Side-chain swaps in an antibody Fv against an integrase DNA-binding domain-containing protein

A surface that mixes exposed hydrocarbon with charged side chains asks a binder to cover the first without stranding the second away from water or a partner. This site, formed by strands, loops and a helical face of an integrase DNA-binding domain-containing protein from Alcaligenaceae, posed that problem to an antibody Fv. All structures and changes in binding were computed, not measured.

Target sequence: MGFPTDLKIRTLSSDAKEQLLNDGDGLYLRVRASSKSWLYRYKSGEKQIKIGLGAYPTVTLAMARALTKEANALRAQSIHPQDAR

Starting Fv: VH: EVQLQESGPSLVKPSQTLSLTCSVTGDSDDDNIWSWIRKFPGNKLEYMGYILGDGSTSYHPSLKSRISITRDTSKNQHYLQLSSVTTEDTATYYCANLLNGYWGEGTLVTVSA VL: DIVLTQSPATLSVTPGDSVSLSCRASQSMDGMLHWYQQKSHESPRLLIKYASYLDSGIPSRFSGSGSGTDFTLSINSVETEDFGMYFCQQAGLFKTTFGGGTKLEIK

Modelled complex:
């Protein structure tokens, strides 16, 4: 059990429907037939907010996790990401 | 492919409010982060702030008292307002998605009496 | 806050020369840096994303390298269309800044 490695992510594909693979902490990999991209999701009130972080492999798993960690750290301090500098 | 285009007045008088629109076409299903940037005479870029899909904003501290960024999702547009302008606000203004590197064409705004 | 320092401020070259432009970060950025070209009266054009990935449609004479704090944009055999300003940008989600730019001009 564990999150996919970069090698495993590179080989993923979905023929008919996109798949969302949950890396935890709000980070998802969106897998489509010919593309893979990163998505950061969180709740703001009743709304589900989602932010595209870019395409795999240009944005690596490590980069996507770093972006997610930054966003989560700001939110954990009760500071909305909109107030970050 | 996403495309951005700025629009608004090219001349604004001192003490007035500068108001610009960013129109986004080729949209994706994802909400994104949209920023405003300006380039001063002398080729220096200044990040001004951003707006998220839920309307949340963040502003550069030097502008925080004068700046407002808003959006109209039904029109796929984002707006910049900068109040109490001076001649030092003369710049080319851009809207952008800085994480992915998409920029509008830019619009020159001159602040002059 | 991260400061991006670009050097040199101006680089004068003859077409056909190969050049390197530097962007140095005050803190490690883990490769989260974009390079742009901006010609007079145009918007910034993305050249290199995430330090080393050539954007679609950018000629292969452009390349990027570096990680941590030291980043380099290289142009192999400069062409006349390459003259203009070059900027580096911190590619953070909620934190971003720009370098001061390097002007590439004809000698």
């Amino acid at each position: 059990m564990g999150f996919p490695t970069d090698l495993k992510i590179r080989t993923l594909s979905s023929d008919a429907k996109e798949q969302l693979l949950n890396d935890g902490d709000g980070l998802y990999l969106r897998v489509r037939a010919s593309s893979k991209s990163w998505l950061y999701r969180y709740k703001s009130g009743e709304k589900q907010i989602k932010i595209g972080l870019g395409a795999y492999p240009t944005v690596t798993l490590a980069m996507a996790r770093a972006l997610t960690k930054e966003a989560n750290a700001l939110r954990a301090q009760s500071i909305h990401p909109q107030d970050a500098r | 492919e996403v495309q951005l285009q700025e629009s608004g007045p090219s001349l604004v008088k001192p003490s007035q409010t500068l108001s610009l629109t960013c129109s986004v076409t080729g949209d994706s299903d994802d909400d994104n982060i949209w920023s405003w940037i300006r380039k001063f005479p002398g080729n220096k870029l200044e990040y001004m702030g951003y707006i998220l899909g839920d309307g949340s904003t963040s502003y550069h501290p030097s502008l925080k008292s004068r700046i407002s960024i808003t959006r109209d999702t039904s029109k796929n547009q984002h707006y910049l307002q900068l109040s109490s302008v001076t001649t030092e606000d003369t710049a080319t203004y851009y809207c952008a998605n800085l994480l992915n590197g998409y920029w509008g064409e830019g619009t020159l705004v001159t602040v002059s009496a | 806050d991260i400061v991006l320092t670009q050097s040199p401020a101006t680089l004068s070259v003859t077409p056909g020369d190969s050049v390197s432009l530097s962007c140095r970060a005050s803190q490690s950025m883990d490769g989260m840096l974009h390079w742009y070209q901006q010609k007079s009266h145009e918007s910034p054009r993305l050249l290199i994303k995430y330090a080393s990935y050539l954007d679609s449609g950018i000629p292969s004479r452009f390349s990027g390298s570096g990680s941590g704090t030291d980043f380099t944009l290289s142009i192999n055999s400069v062409e006349t269309e390459d003259f203009g300003m070059y900027f580096c940008q911190q590619a953070g989600l909620f934190k971003t800044t720009f370098g001061g730019g390097t002007k590439l001009e004809i000698k």

Numbering ran sequentially along each chain, not by an antibody scheme. Initially, heavy-chain Asp30 formed a salt bridge with target Arg30, while heavy-chain Leu99 and light-chain Met32, Leu93 and Phe94 covered a nonpolar patch that included target Ile51, Leu53, Leu67 and Leu74.

The first step combined heavy-chain Asp29Glu in CDR-H1 with Ser58Tyr in CDR-H2. The aspartate had only grazed target Arg32 and Lys50, and the serine target Pro81 and Gln82. Computationally, the variant bound more favorably than the starting design and became the current lead. The pose shifted, and the glutamate formed salt bridges with target Arg30 and Arg32, despite the nearby like charge of Glu18. The tyrosine met target Gln77, and heavy-chain Asp31 gained hydrogen bonds to the backbone of target Lys50. Glutamate's longer reach plausibly helped, although neither swap was tested alone.

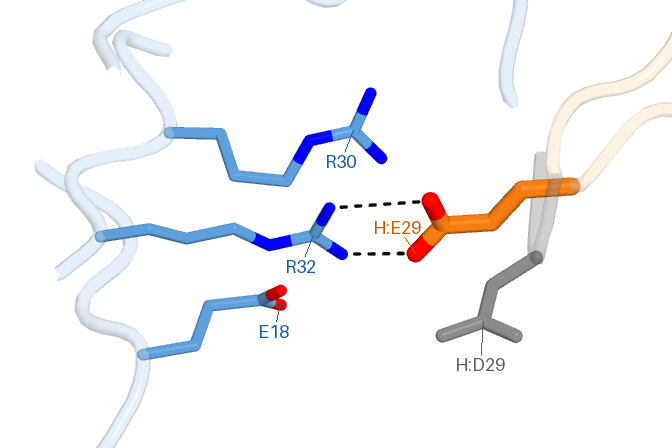
Heavy-chain Asp29Glu is shown with the old side chain gray, the new one orange, and target Glu18, Arg30 and Arg32 blue. The close-ups each come from a single predicted structure, whose polar contacts are dashed; the text follows the consensus of the predictions, so the two can differ.

Heavy-chain Ser56Pro came next, with Leu99Asn in CDR-H3. The serine had skirted the target loop from Ser78 to Pro81, and the leucine had rested on target Leu53. Predicted affinity stayed about the same, and the current lead was kept. Proline lay against target Pro81, and asparagine hydrogen-bonded to the backbone of target Gly52, perhaps offsetting the lost nonpolar contact.

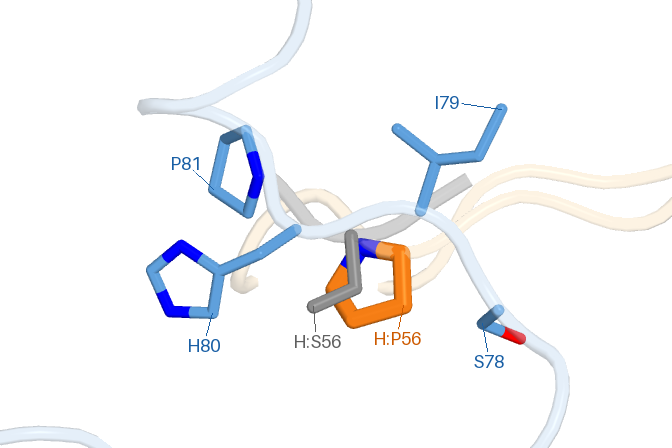
Heavy-chain Ser56Pro is shown beside target Ser78, Ile79, His80 and Pro81.

The third step joined heavy-chain Glu29Leu and Ile33Val to light-chain Ala91Thr. The glutamate had bridged target Arg30 and Arg32, the isoleucine had touched target Ile51, and the alanine had brushed target Leu67. The modelled outcome for engagement was a loss, and the swaps were dropped. Valine and threonine preserved their predecessors' contacts, but leucine found no steady partner, and heavy-chain Asp30 exchanged target Arg30 for Lys47. Lost charge pairing with the arginines was the likeliest cause.

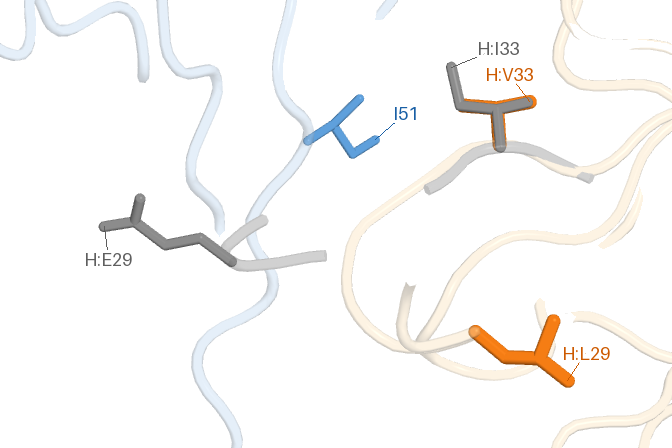
Heavy-chain Glu29Leu and Ile33Val are shown with target Ile51, the old binder laid onto the new pose.

Heavy-chain Thr57Ala was then paired with light-chain Tyr53Thr. The original threonine had hydrogen-bonded to the backbone of target Ile79 through both main chain and side chain, and the tyrosine had leaned on target Thr58. Following these swaps, the complex showed essentially unchanged predicted binding, so the current lead stood. Alanine scarcely reached target Ile79, while the new threonine still met Thr58. The lost hydrogen bonds may have offered little advantage over bonds to water.

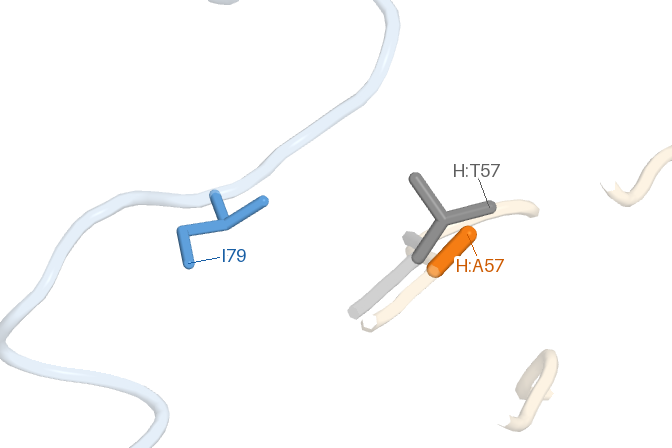
Heavy-chain Thr57Ala is shown next to target Ile79.

The fifth step introduced heavy-chain Gly55Trp and Leu99Val. The glycine had lain at the fringe of target Ile79 and Pro81, and the leucine against target Leu53. The variant was expected to bind about equally well and was not retained. Tryptophan settled on target Pro81, whereas the shorter valine hardly reached Gly52 and Leu53, so a gain and a loss in packing may have cancelled.

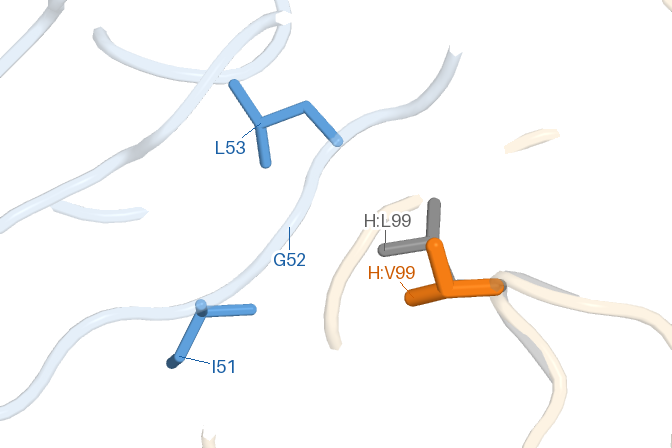
Heavy-chain Leu99Val is shown with target Ile51, Gly52 and Leu53.

Heavy-chain Ser56Ile and Tyr58Gly followed, together with light-chain Met32Phe. The serine had bordered the target loop around His80, the tyrosine had contacted target Gln77, and the methionine had covered target Met63 and Leu67. In the computation, this binder performed comparably to the current lead, which remained. Phenylalanine added target Ala66, isoleucine made only glancing contacts, and glycine made no steady ones. The tyrosine therefore seemed dispensable, unless the added packing masked its removal.

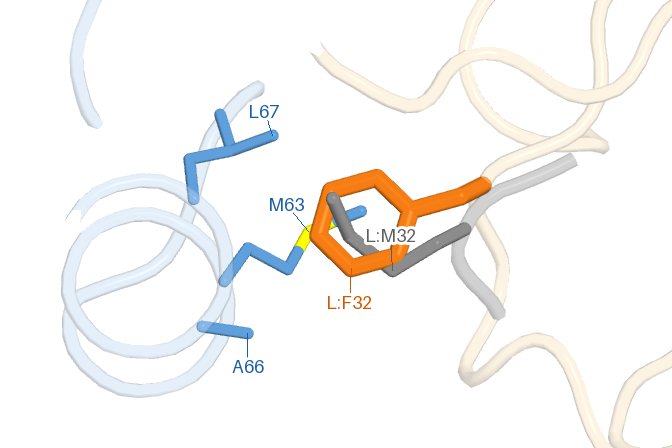
Light-chain Met32Phe is shown against target Met63, Ala66 and Leu67.

The seventh step made heavy-chain Ser56Arg and Thr57Ser, replacing the loosely placed serine and the threonine bonded to target Ile79. The pair left predicted affinity much as it was and was set aside. The new serine kept the main-chain hydrogen bond. Arginine lay along target Ser78 and His80 but approached Arg75, where repulsion may have offset the extra contact.

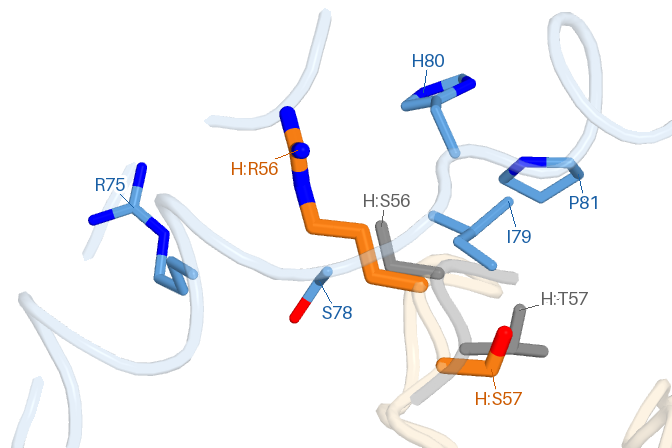
Heavy-chain Ser56Arg and Thr57Ser are shown with target Arg75 and Ser78 through Pro81.

Heavy-chain Gly53Ala, Tyr58Ile and Leu99Phe were next made together. The glycine backbone had hydrogen-bonded to target Lys47, while the tyrosine and leucine had touched target Gln77 and Leu53, respectively. The computed result was an improvement in engagement, and this design became the current lead. Alanine met target Ile49, isoleucine lay on target Leu74 and Ser78, and phenylalanine spanned target Leu53 and Leu67. Broader burial of nonpolar surface probably contributed, though no single swap could be credited.

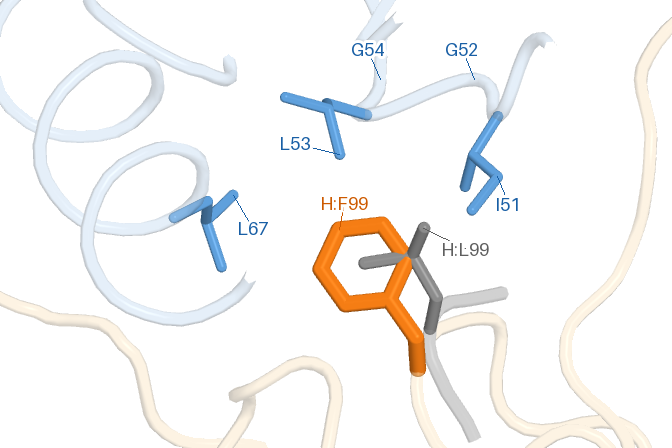
Heavy-chain Leu99Phe is shown among target Ile51, Gly52, Leu53, Gly54 and Leu67.

The ninth step coupled heavy-chain Asp54Glu with light-chain Met32Phe. The aspartate had hydrogen-bonded to target Ser44 and touched Ile49, and the methionine had covered target Met63 and Leu67. Afterwards, the modelled complex showed about the same binding, and neither swap was kept. Glutamate moved the hydrogen bond to target Tyr42, and phenylalanine added target Val59, but the light-chain backbone lost its bonds to target Glu70. The interface appeared to have traded contacts of similar worth.

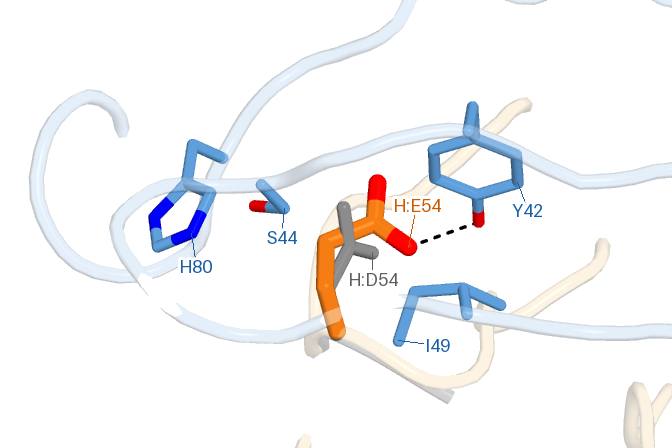
Heavy-chain Asp54Glu is shown with target Tyr42, Ser44, Ile49 and His80.

Heavy-chain Ile33Tyr was then combined with light-chain Phe94Tyr in CDR-L3. The isoleucine had rested on target Ile51; the phenylalanine had contacted target Ala71 and Leu74, its backbone bonded to Glu70. The variant was predicted to bind better and became the current lead. Heavy-chain Tyr33 stayed on target Ile51, while light-chain Tyr94 added target Arg75 and lost the backbone bond. A ring with a polar tip may suit the border between nonpolar and charged surface, but the two contributions were not separated.

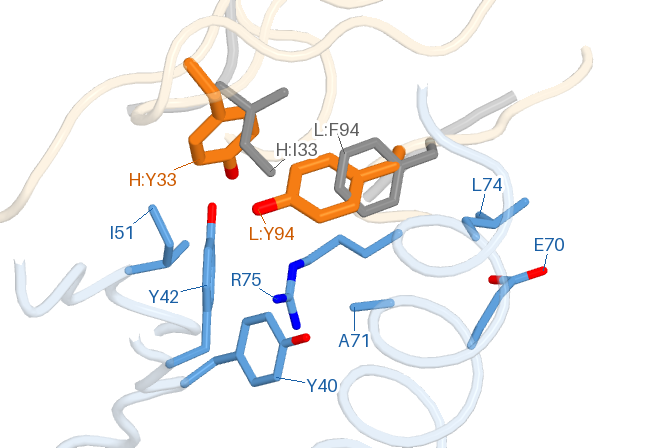
Light-chain Phe94Tyr and heavy-chain Ile33Tyr are shown with target Tyr40, Tyr42, Ile51, Glu70, Ala71, Leu74 and Arg75.

The eleventh step brought heavy-chain Ser56Phe with light-chain Gly31Tyr and Tyr94Phe. The serine had by now settled on target His80, the glycine had grazed target Met63, and the tyrosine had covered target Ala71, Leu74 and Arg75. Computationally, this binder compared unfavorably with the current lead and was discarded. Light-chain Tyr31 reached target Met63, but light-chain Phe94 exchanged target Leu74 and Arg75 for Ile51. Heavy-chain Phe56 had no stable partner, and neighboring Thr57 lost its backbone bond to target Ile79, suggesting a loosened CDR-H2.

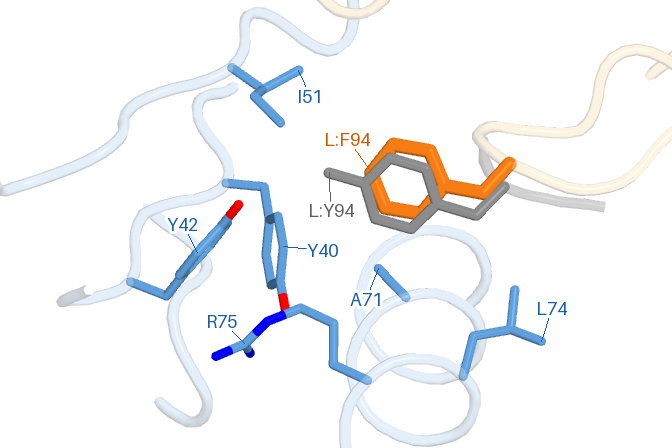
Light-chain Tyr94Phe is shown with target Tyr40, Tyr42, Ile51, Ala71, Leu74 and Arg75.

Heavy-chain Ser56Phe and light-chain Tyr94Phe were next accompanied by light-chain Met32Phe, whose methionine had lain on target Met63 and Leu67. The set weakened predicted affinity and was not adopted. Light-chain Phe32 kept those contacts, heavy-chain Phe56 reached target Ser78 and Ile79, and light-chain Phe94 retained target Arg75. Losing that last contact thus could not explain both setbacks, whereas the backbone bond to target Ile79 was again missing.

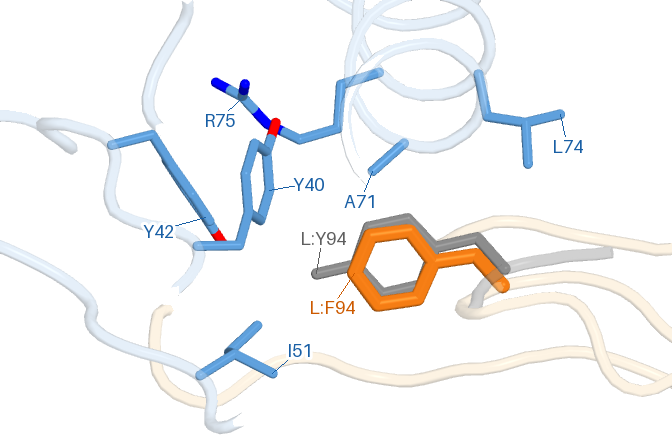
Light-chain Tyr94Phe is shown near target residues including Ile51, Ala71 and Arg75.

The thirteenth step made only heavy-chain Ser56Phe and light-chain Tyr94Phe, replacing the serine on target His80 and the tyrosine on the target helix. The predicted effect on engagement was a loss, leaving the current lead in place. Heavy-chain Phe56 touched target Ser78, and light-chain Phe94 touched target Ile51, Ala71 and Leu74. As in the two preceding steps, heavy-chain Thr57 lost its backbone bond and Ile58 left target Ser78. The pair was enough to cause the decline, but the bulky ring and the missing hydroxyl both remained possible culprits.

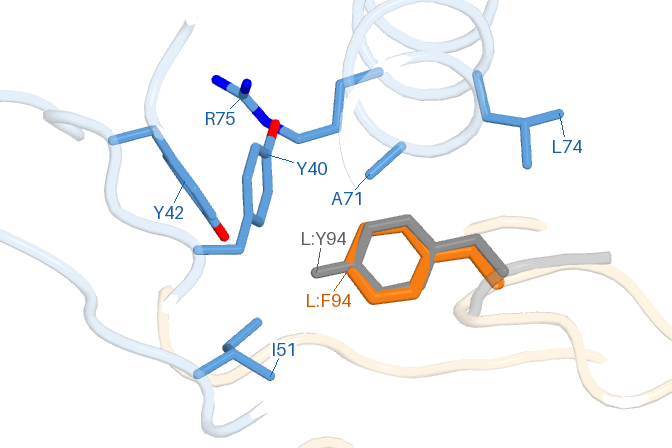
Light-chain Tyr94Phe is shown near target residues including Ile51, Ala71 and Leu74.

Heavy-chain Leu98Phe was then tried with light-chain Gly92Asn. The leucine had lacked steady target contact, and the glycine had just brushed target Leu67. Following the swaps, the complex showed impaired binding in the model, and both were dropped. Phenylalanine likewise stayed off the target, asparagine met target Glu70, and heavy-chain Leu52 and light-chain Tyr94 both left target Arg75. The larger residues may have displaced neighboring loops, though the contacts did not establish this.

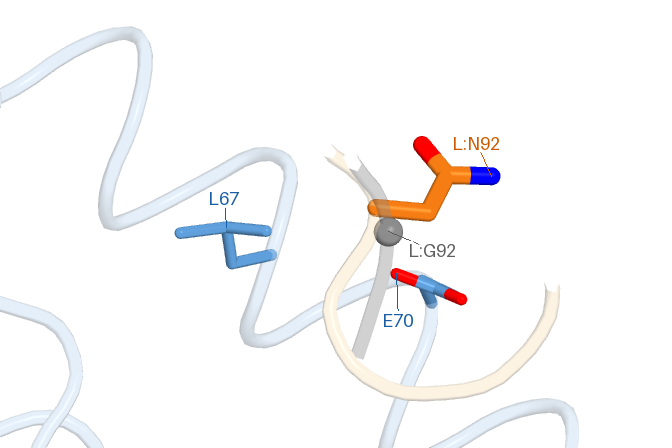
Light-chain Gly92Asn is shown beside target Leu67 and Glu70.

The fifteenth step combined heavy-chain Asp30Leu and Ala53Gly. The aspartate had paired with target Arg30, and the alanine had pressed on target Ile49. The variant was predicted to bind far worse than the current lead and was rejected. Leucine made no lasting contact, glycine scarcely reached target Ile49, and heavy-chain Asp31 lost its hydrogen bonds to target Lys50. Removing a charge and a methyl group together probably undermined the hold on the target's strands.

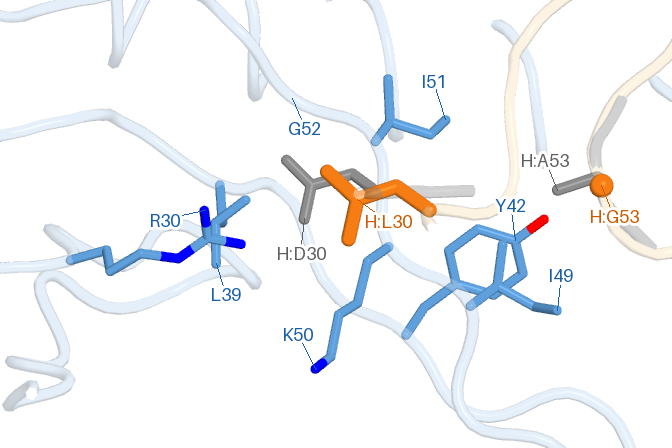
Heavy-chain Asp30Leu and Ala53Gly are shown with target Arg30, Leu39, Tyr42 and Ile49 through Gly52.

The best design overall came from the tenth step and carried heavy-chain Asp29Glu, Ile33Tyr, Gly53Ala, Ser58Ile and Leu99Phe with light-chain Phe94Tyr. It was predicted to bind far better than the starting Fv, and its interface was modelled with confidence.

Final Fv: VH: EVQLQESGPSLVKPSQTLSLTCSVTGDSEDDNYWSWIRKFPGNKLEYMGYILADGSTIYHPSLKSRISITRDTSKNQHYLQLSSVTTEDTATYYCANLFNGYWGEGTLVTVSA VL: DIVLTQSPATLSVTPGDSVSLSCRASQSMDGMLHWYQQKSHESPRLLIKYASYLDSGIPSRFSGSGSGTDFTLSINSVETEDFGMYFCQQAGLYKTTFGGGTKLEIK

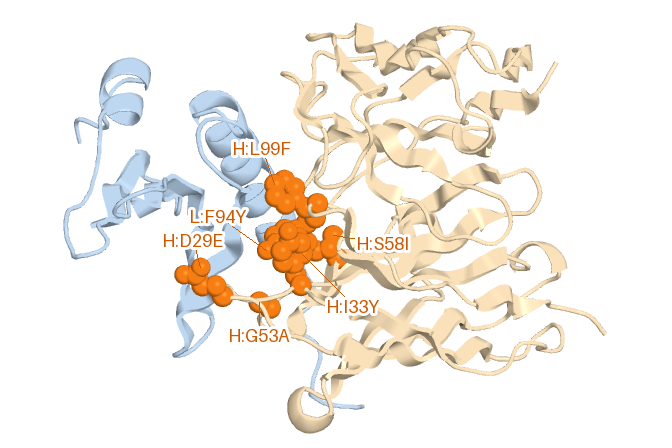
The whole final complex is shown with the target pale blue, the binder pale orange and the side chains that differ from the start as orange spheres.

The predictions favored acidic side chains at heavy-chain 29 and 30, facing target Arg30 and Arg32, with heavy-chain Asp31 bonded to the backbone of target Lys50. Over the nonpolar patch, they favored heavy-chain residues graded in size: small Ala53 on target Ile49, branched Ile58 on target Leu74, and aromatic Tyr33 and Phe99 over target Ile51, Leu53 and Leu67. Light-chain Tyr94 completed the cover beside target Arg75. These preferences emerged from grouped swaps, and extra bulk at heavy-chain 55 or 56 or light-chain 32 brought no evident gain. The combinations to avoid were those that replaced heavy-chain Glu29 or Asp30 with leucine, paired heavy-chain Phe56 with light-chain Phe94, or enlarged heavy-chain 98 and light-chain 92 together.